The target was a DUF3906 domain-containing protein from Bacillaceae.

Target sequence: MFLYRFEATIQSRVVPIVILASNDEKAFKLVDTELEKFYVKKPDVKDLLMYEKKKVSQSGGFVLDLEVLSKR

Starting nanobody, numbered sequentially rather than by an antibody scheme: QVQLVESGGGLVQAGGSLRLSCAASGYTFSIEIMGWYRQAPGKERELVAGIFVKRDYSYYADSVKGRFTISRDNAKNTVYLQMNSLKPEDTAVYYCAASLEDDDDGFYWGQGTQVTVSS

Here is the predicted structure of the unmutated complex.
């Protein structure tokens, strides 16, 4: 199992997305699913970046500084 | 049941450009994702770029953002990787990958095409 950190650009906002999945294929499909679940209308994603991938069998995490992310 | 054929690899000097192509054939109507991975000697295969074929949006590894562009020919089940500002670190075998709807058994892979960037 892996913990993934993506950043989606929606309009002019950077939206961080954290996904738990067993492989990259499942992670990419879950990004699409989780966006649909979160928003009333599925957003128009301009870019999606995969920044980090960490194996769950080890201690780990991500720091999400929304002020830093919003400045690009 | 899906076959992927890459083309466009070769030798190029640093700062140069290449365009890779991947044509899908066989049972292609179920394809949900097409994309590119690369593997340098002694390293694990890593993401380069991908596209959700039915949503028409793209994703990239951070290391190639702004230099590489993935695109798709909607009529041909073909994806392209435009690689600009190439660096020696981009040297790898580039593999086309495809994922099918409702099939989580992993990517289908092409045979790979060698990209070599000389200084």
């Amino acid at each position: 199992m892996f913990l993934y950190r993506f950043e989606a650009t929606i309009q002019s906002r950077v939206v961080p997305i954290v996904i738990l999945a067993s492989n990259d294929e499942k992670a990419f499909k879950l990004v699409d699913t989780e966006l649909e679940k979160f928003y009333v209308k599925k957003p128009d994603v301009k870019d999606l970046l995969m920044y980090e991938k960490k194996k769950v069998s080890q201690s780990g995490g991500f720091v999400l500084d929304l002020e830093v992310l919003s400045k690009r | 049941q899906v076959q992927l054929v890459e083309s466009g690899g070769g030798l190029v000097q640093a700062g140069g450009s290449l365009r890779l192509s991947c044509a899908a054939s066989g049972y292609t109507f179920s394809i949900e994702i097409m994309g590119w991975y690369r593997q340098a000697p002694g390293k694990e295969r890593e993401l380069v770029a991908g596209i959700f074929v039915k949503r028409d949006y793209s994703y990239y590894a951070d290391s190639v953002k702004g230099r590489f562009t993935i695109s798709r020919d909607n009529a041909k089940n073909t994806v392209y990787l435009q690689m600009n500002s190439l660096k020696p670190e981009d040297t790898a075998v580039y593999y086309c990958a495809a994922s099918l709807e409702d099939d989580d058994d992993g990517f289908y892979w092409g045979q790979g095409t060698q990209v070599t960037v000389s200084s």

All structures and binding outcomes described here came from computation, not from experimental measurement.

The first design introduced Asp104Ser into the binder's CDR3, where the aspartate lay against target Lys26 and formed a salt bridge with target Lys29. Modelled binding held steady, and the starting design remained the current lead. The serine only grazed target Glu25 and Lys26, which suggested that the salt bridge was dispensable.

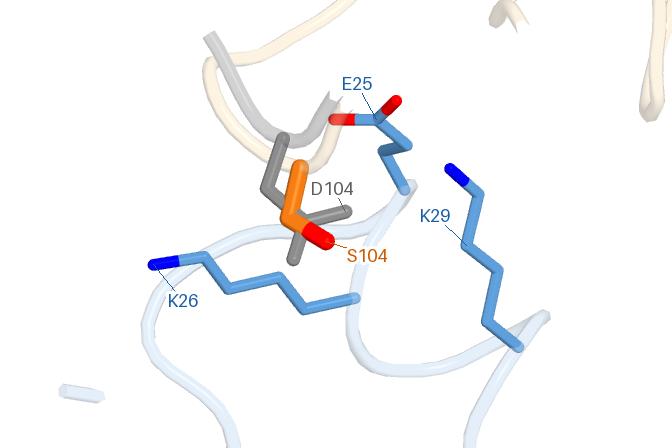
Asp104Ser beside target Glu25, Lys26 and Lys29, with the old side chain in gray, the new one in orange and target residues in blue. Each close-up shows one of several predicted models, with close polar atoms joined by dashes; the discussion ignores those that don't recur across predictions.

Phe107Arg replaced a CDR3 ring that rested on Glu25 and Phe28 of the target helix. With this edit applied, predicted binding was reduced, and the phenylalanine stayed. No reliable bound arrangement emerged, but a flexible, charged chain was plausibly a poor substitute for nonpolar packing.

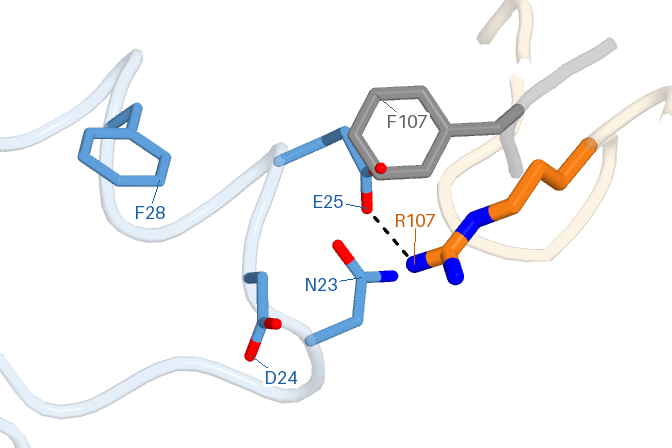
Phe107Arg with target Asn23, Asp24, Glu25 and Phe28.

Phe107Tyr added a hydroxyl to the same ring against target Glu25 and Phe28. The target was predicted to find this binder a looser partner, and the edit was dropped. Its contacts were uncertain, though the site may have lacked room or a partner for the hydroxyl.

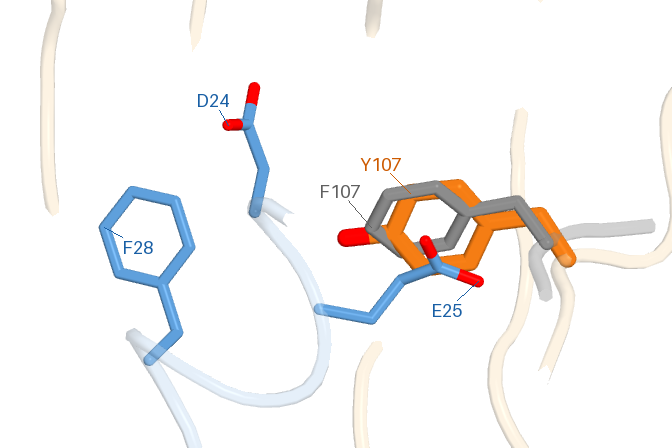
Phe107Tyr near target Asp24, Glu25 and Phe28.

In CDR2, Ser58Thr altered a residue whose backbone hydrogen-bonded to that of target Leu48, on a strand. Predicted affinity was essentially flat, so the serine was retained. The threonine only brushed target Lys46, Asp47 and Leu48. Elsewhere, binder Tyr57 gained packing against target Asp32, while binder Asp103 lost its backbone hydrogen bond to target Lys29, changes that may have offset one another.

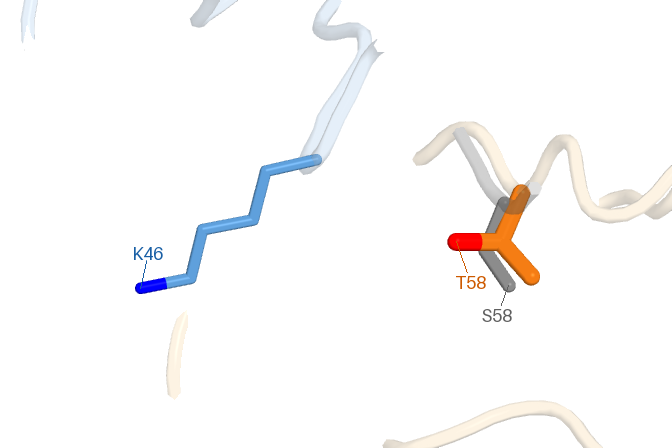
Ser58Thr next to target Lys46.

Asp105Pro changed a CDR3 residue that scarcely reached target Glu25. Computed binding stayed about where it was, and the edit was not adopted. Proline restricts a loop's backbone, but the modelled geometry was too uncertain to show how it was accommodated.

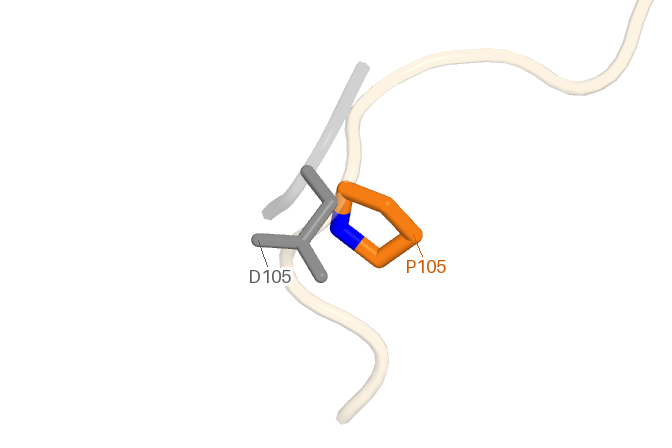
Asp105Pro, with no target residue close enough to be drawn.

Phe29Ser removed a CDR1 ring that had no consistent contact with the target. The predicted interface was about as good as that of the current lead, which was kept. The serine likewise made no stable contact, and a new salt bridge between binder Arg55 and target Glu36 brought no evident benefit.

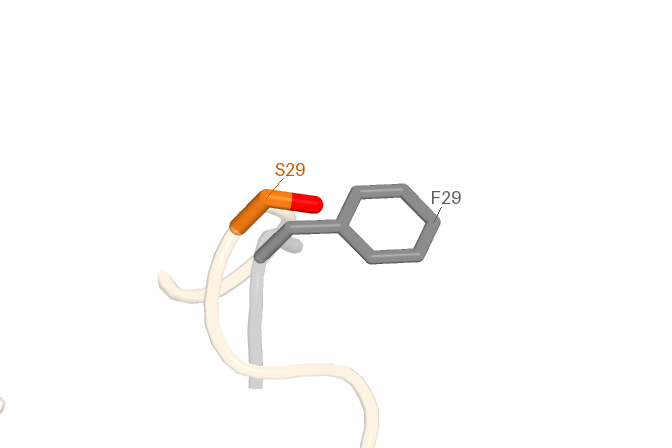
Phe29Ser, with no target residue within drawing range.

Leu100Ala shortened a CDR3 residue that hydrogen-bonded to target Lys29 through its backbone. Binding held roughly level in the model, and the leucine stayed. The alanine could not be placed reliably, but a main-chain contact would not be expected to require a large side chain.

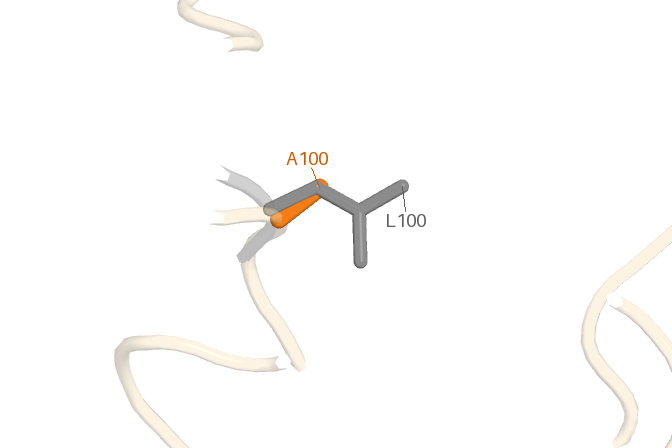
Leu100Ala, with no target residue near enough to show.

Tyr57Trp enlarged a CDR2 residue that hydrogen-bonded to target Asp32 and lay against target Val45. With this edit, predicted binding was about maintained, and the current lead was unchanged. The new contacts were unresolved, so whether the indole took over the tyrosine's roles remained open.

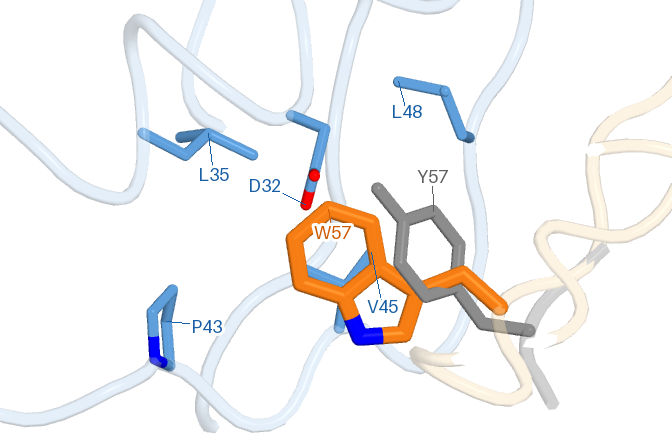
Tyr57Trp among target Asp32, Leu35, Pro43, Val45 and Leu48.

Gly106Arg added a long side chain where the CDR3 backbone hydrogen-bonded to target Glu25. The resulting binder was modelled as a weaker partner and was set aside. No dependable structure was obtained. Although arginine could in principle pair with glutamate, the loop may have needed glycine's small size or flexibility.

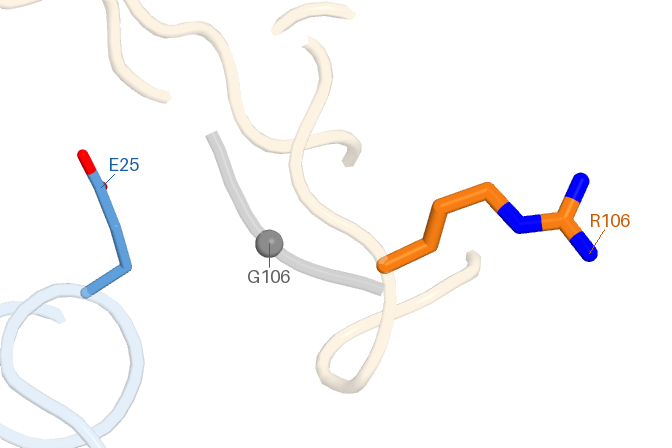
Gly106Arg beside target Glu25.

Phe52Asn exchanged a CDR2 ring that leaned on target Phe28 for a small amide. Predicted affinity went up, and this design became the current lead. The asparagine made only glancing contact with target Asp32, while binder Arg55 gained a salt bridge to target Glu36. That bridge had also appeared with Phe29Ser without benefit, so a smaller, polar residue near Asp32 seemed the likelier explanation.

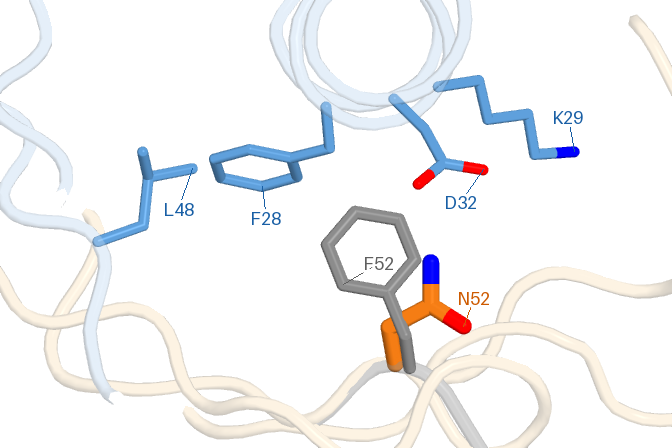
Phe52Asn with target Phe28, Lys29, Asp32 and Leu48.

On this background, Ser58Trp placed a bulky ring at the CDR2 position whose backbone paired with target Leu48. Computed binding went down, and the edit was discarded. The bound geometry was unclear, but the indole may have crowded the pairing with the target strand.

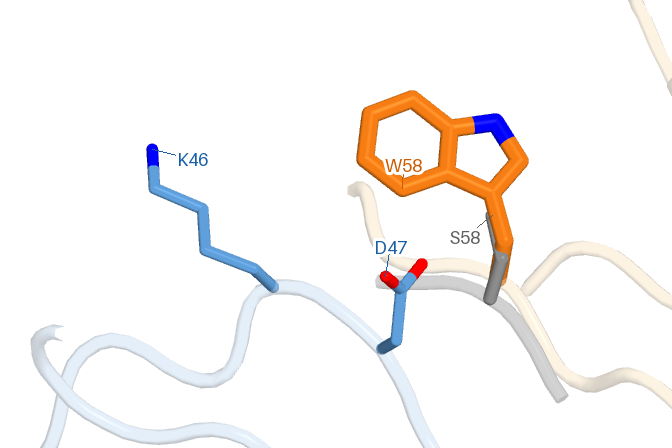
Ser58Trp near target Lys46 and Asp47.

Glu32Tyr replaced a CDR1 glutamate that lay along target Lys29 and formed a salt bridge with it. The predicted interface was better than that of the current lead, and the edit was carried forward with Phe52Asn. The tyrosine kept the packing against Lys29 and added a hydrogen bond to target Asp32, although binder Ile33 lost contact with Lys29 and binder Gly106 lost its bond to target Glu25. A neutral hydrogen-bond donor probably suited the neighbourhood of Asp32 better than another carboxylate.

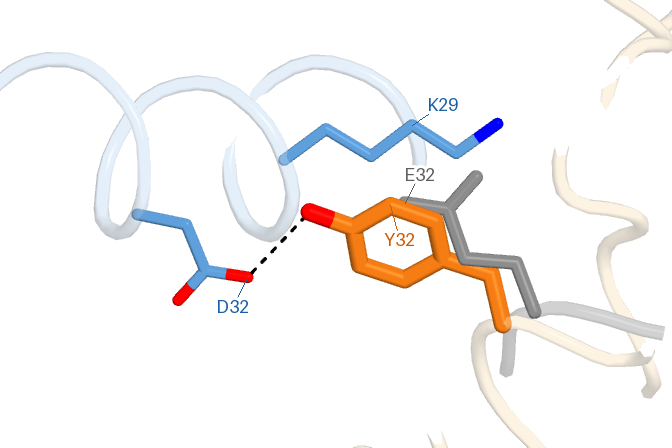
Glu32Tyr beside target Lys29 and Asp32.

Tyr32Gln substituted a flexible amide for the ring that now spanned target Lys29 and Asp32. Modelled binding dropped sharply, and the tyrosine was retained. The new contacts could not be established. Glutamine can donate hydrogen bonds, but it presumably lacked the reach and rigid surface to serve both target residues.

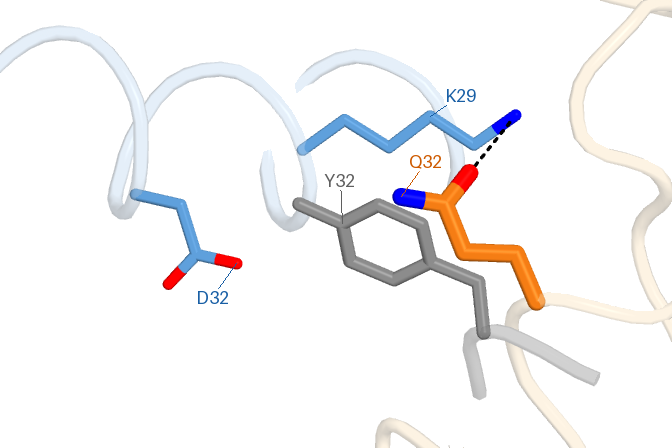
Tyr32Gln beside target Lys29 and Asp32.

Phe107Lys put a positive charge in place of the CDR3 ring lying on target Glu25 and Phe28. With this edit, predicted binding was greatly reduced, and the design was abandoned. No trustworthy arrangement was found, but as with arginine, nearby target acids apparently could not compensate for the loss of the ring.

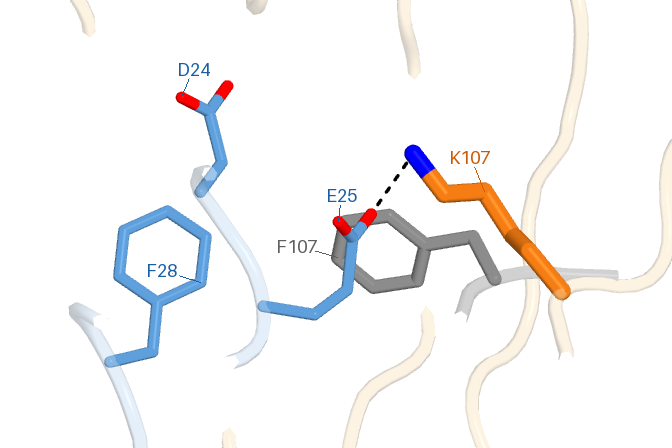
Phe107Lys with target Asp24, Glu25 and Phe28.

Asn52His altered the CDR2 asparagine, which in the current lead hydrogen-bonded to target Asp32. The target was predicted to find this a far looser partner, so the asparagine stayed. The histidine's placement was uncertain, and its larger, rigid ring may have been unable to reproduce the amide's bond.

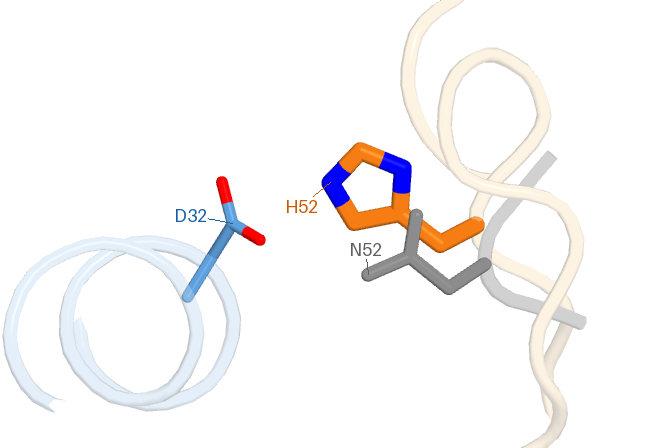
Asn52His next to target Asp32.

Asn52Arg replaced the same hydrogen-bond partner of target Asp32 with a long cation. Predicted affinity went down, and the edit was not kept. The arginine formed a salt bridge with Asp32, binder Tyr59 gained contacts with target Phe6 and Phe28, and binder Gly106 regained its bond to target Glu25. However, binder Arg55 lost its packing on Asp32, and binder Ser99 its hydrogen bond to target Lys29. Accommodating the larger residue seemingly cost more than the charge pair returned.

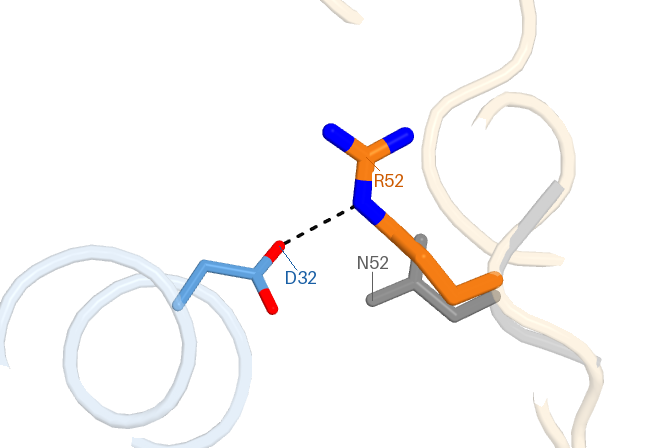
Asn52Arg next to target Asp32.

Ile33Leu moved the branch point of a CDR1 side chain that by then rested on target Phe28. Computed binding went up, and the edit joined Phe52Asn and Glu32Tyr in the current lead. The leucine contacted both target Glu25 and Phe28, while binder Phe107 no longer packed against Phe28. Because the two isomers are similarly nonpolar, the gain probably reflected a closer fit to the helix.

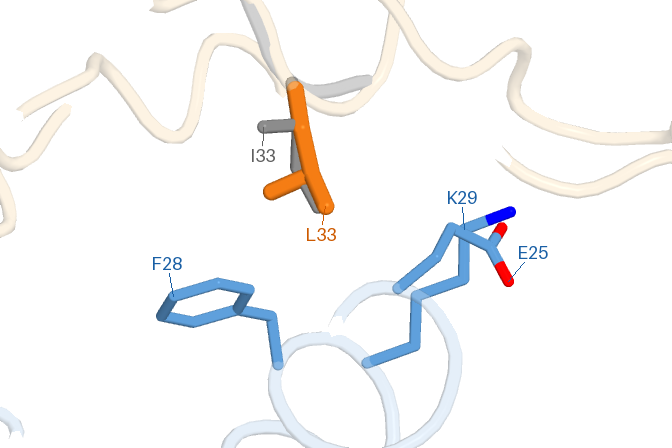
Ile33Leu with target Glu25, Phe28 and Lys29.

Phe107Asn placed a small polar residue where the CDR3 ring now lay against target Asp24 and Glu25. The predicted interface was worse than that of the current lead, which stood. The asparagine touched and hydrogen-bonded to Glu25, but binder Ser99 lost its own bond to that residue. In effect, one hydrogen bond seemed to have been traded for another at the expense of packing.

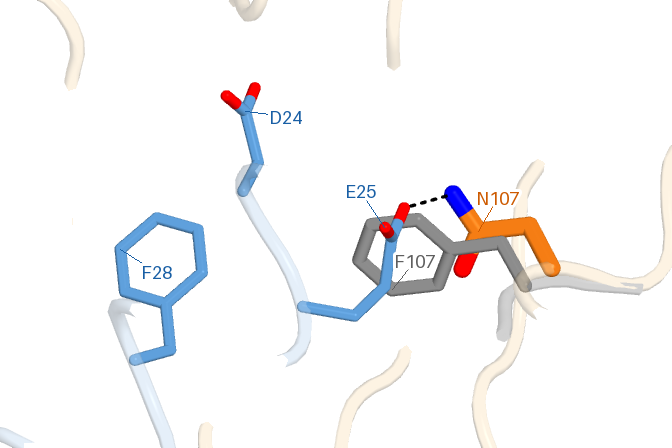
Phe107Asn near target Asp24, Glu25 and Phe28.

Tyr32Phe removed only the hydroxyl from the CDR1 residue that lay on target Lys29 and bonded to target Asp32. Modelled binding fell steeply, and the edit was rejected. The ring touched target Phe28 and Lys29, but the bond to Asp32 was gone. Binder Leu33 also lost contact with target Glu25, and Lys29 lost its hydrogen bond with binder Ser99 while gaining one with the backbone of binder Asp103. The hydroxyl thus appeared to anchor the ring and help organise its neighbours.

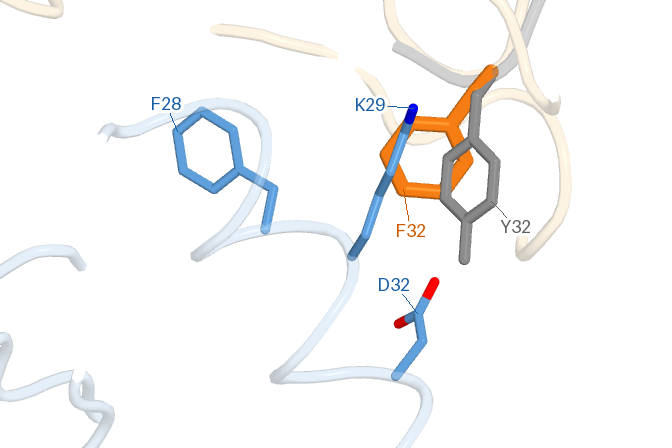
Tyr32Phe with target Phe28, Lys29 and Asp32.

The best design overall combined Glu32Tyr, Ile33Leu and Phe52Asn. It was predicted to bind far better than the starting nanobody, and its interface was modelled with confidence.

Final sequence: QVQLVESGGGLVQAGGSLRLSCAASGYTFSIYLMGWYRQAPGKERELVAGINVKRDYSYYADSVKGRFTISRDNAKNTVYLQMNSLKPEDTAVYYCAASLEDDDDGFYWGQGTQVTVSS

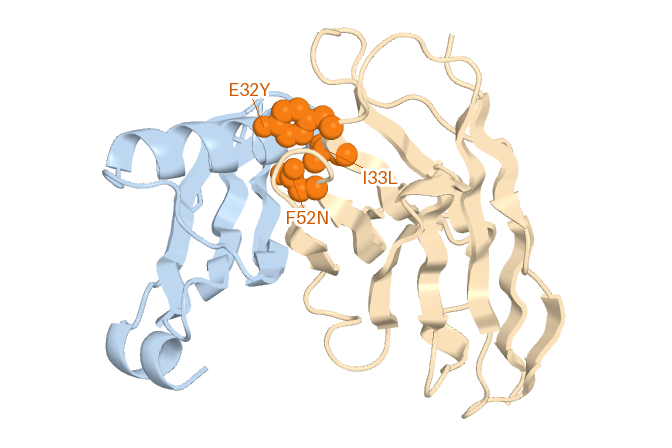
The whole final complex, with the target in pale blue, the binder in pale orange and the side chains changed by Glu32Tyr, Ile33Leu and Phe52Asn as orange spheres.

Taken together, the predictions favored a binder that fitted closely against the target helix and offered neutral hydrogen-bond donors to target Asp32. On the binder, this meant a tyrosine with its hydroxyl at position 32, a leucine at 33 against target Glu25 and Phe28, and a small amide at 52. At binder position 107, phenylalanine was preferred to arginine, lysine, tyrosine and asparagine.

The rest of the modelled interface relied on binder Leu47 and Tyr59 against target Phe28, polar contacts from binder Tyr37, Arg55, Tyr57 and Ser99 to the helix, and backbone pairing of binder Ser58, Tyr60 and Asp62 with target Leu48 and Met50, although most of these positions were never varied. The single edits at binder positions 29, 57, 100, 104 and 105 made little predicted difference. The predictions argued against tryptophan at 58, arginine at 106, larger residues at 52 and, more generally, adding positive charge merely because an acidic target residue lay nearby.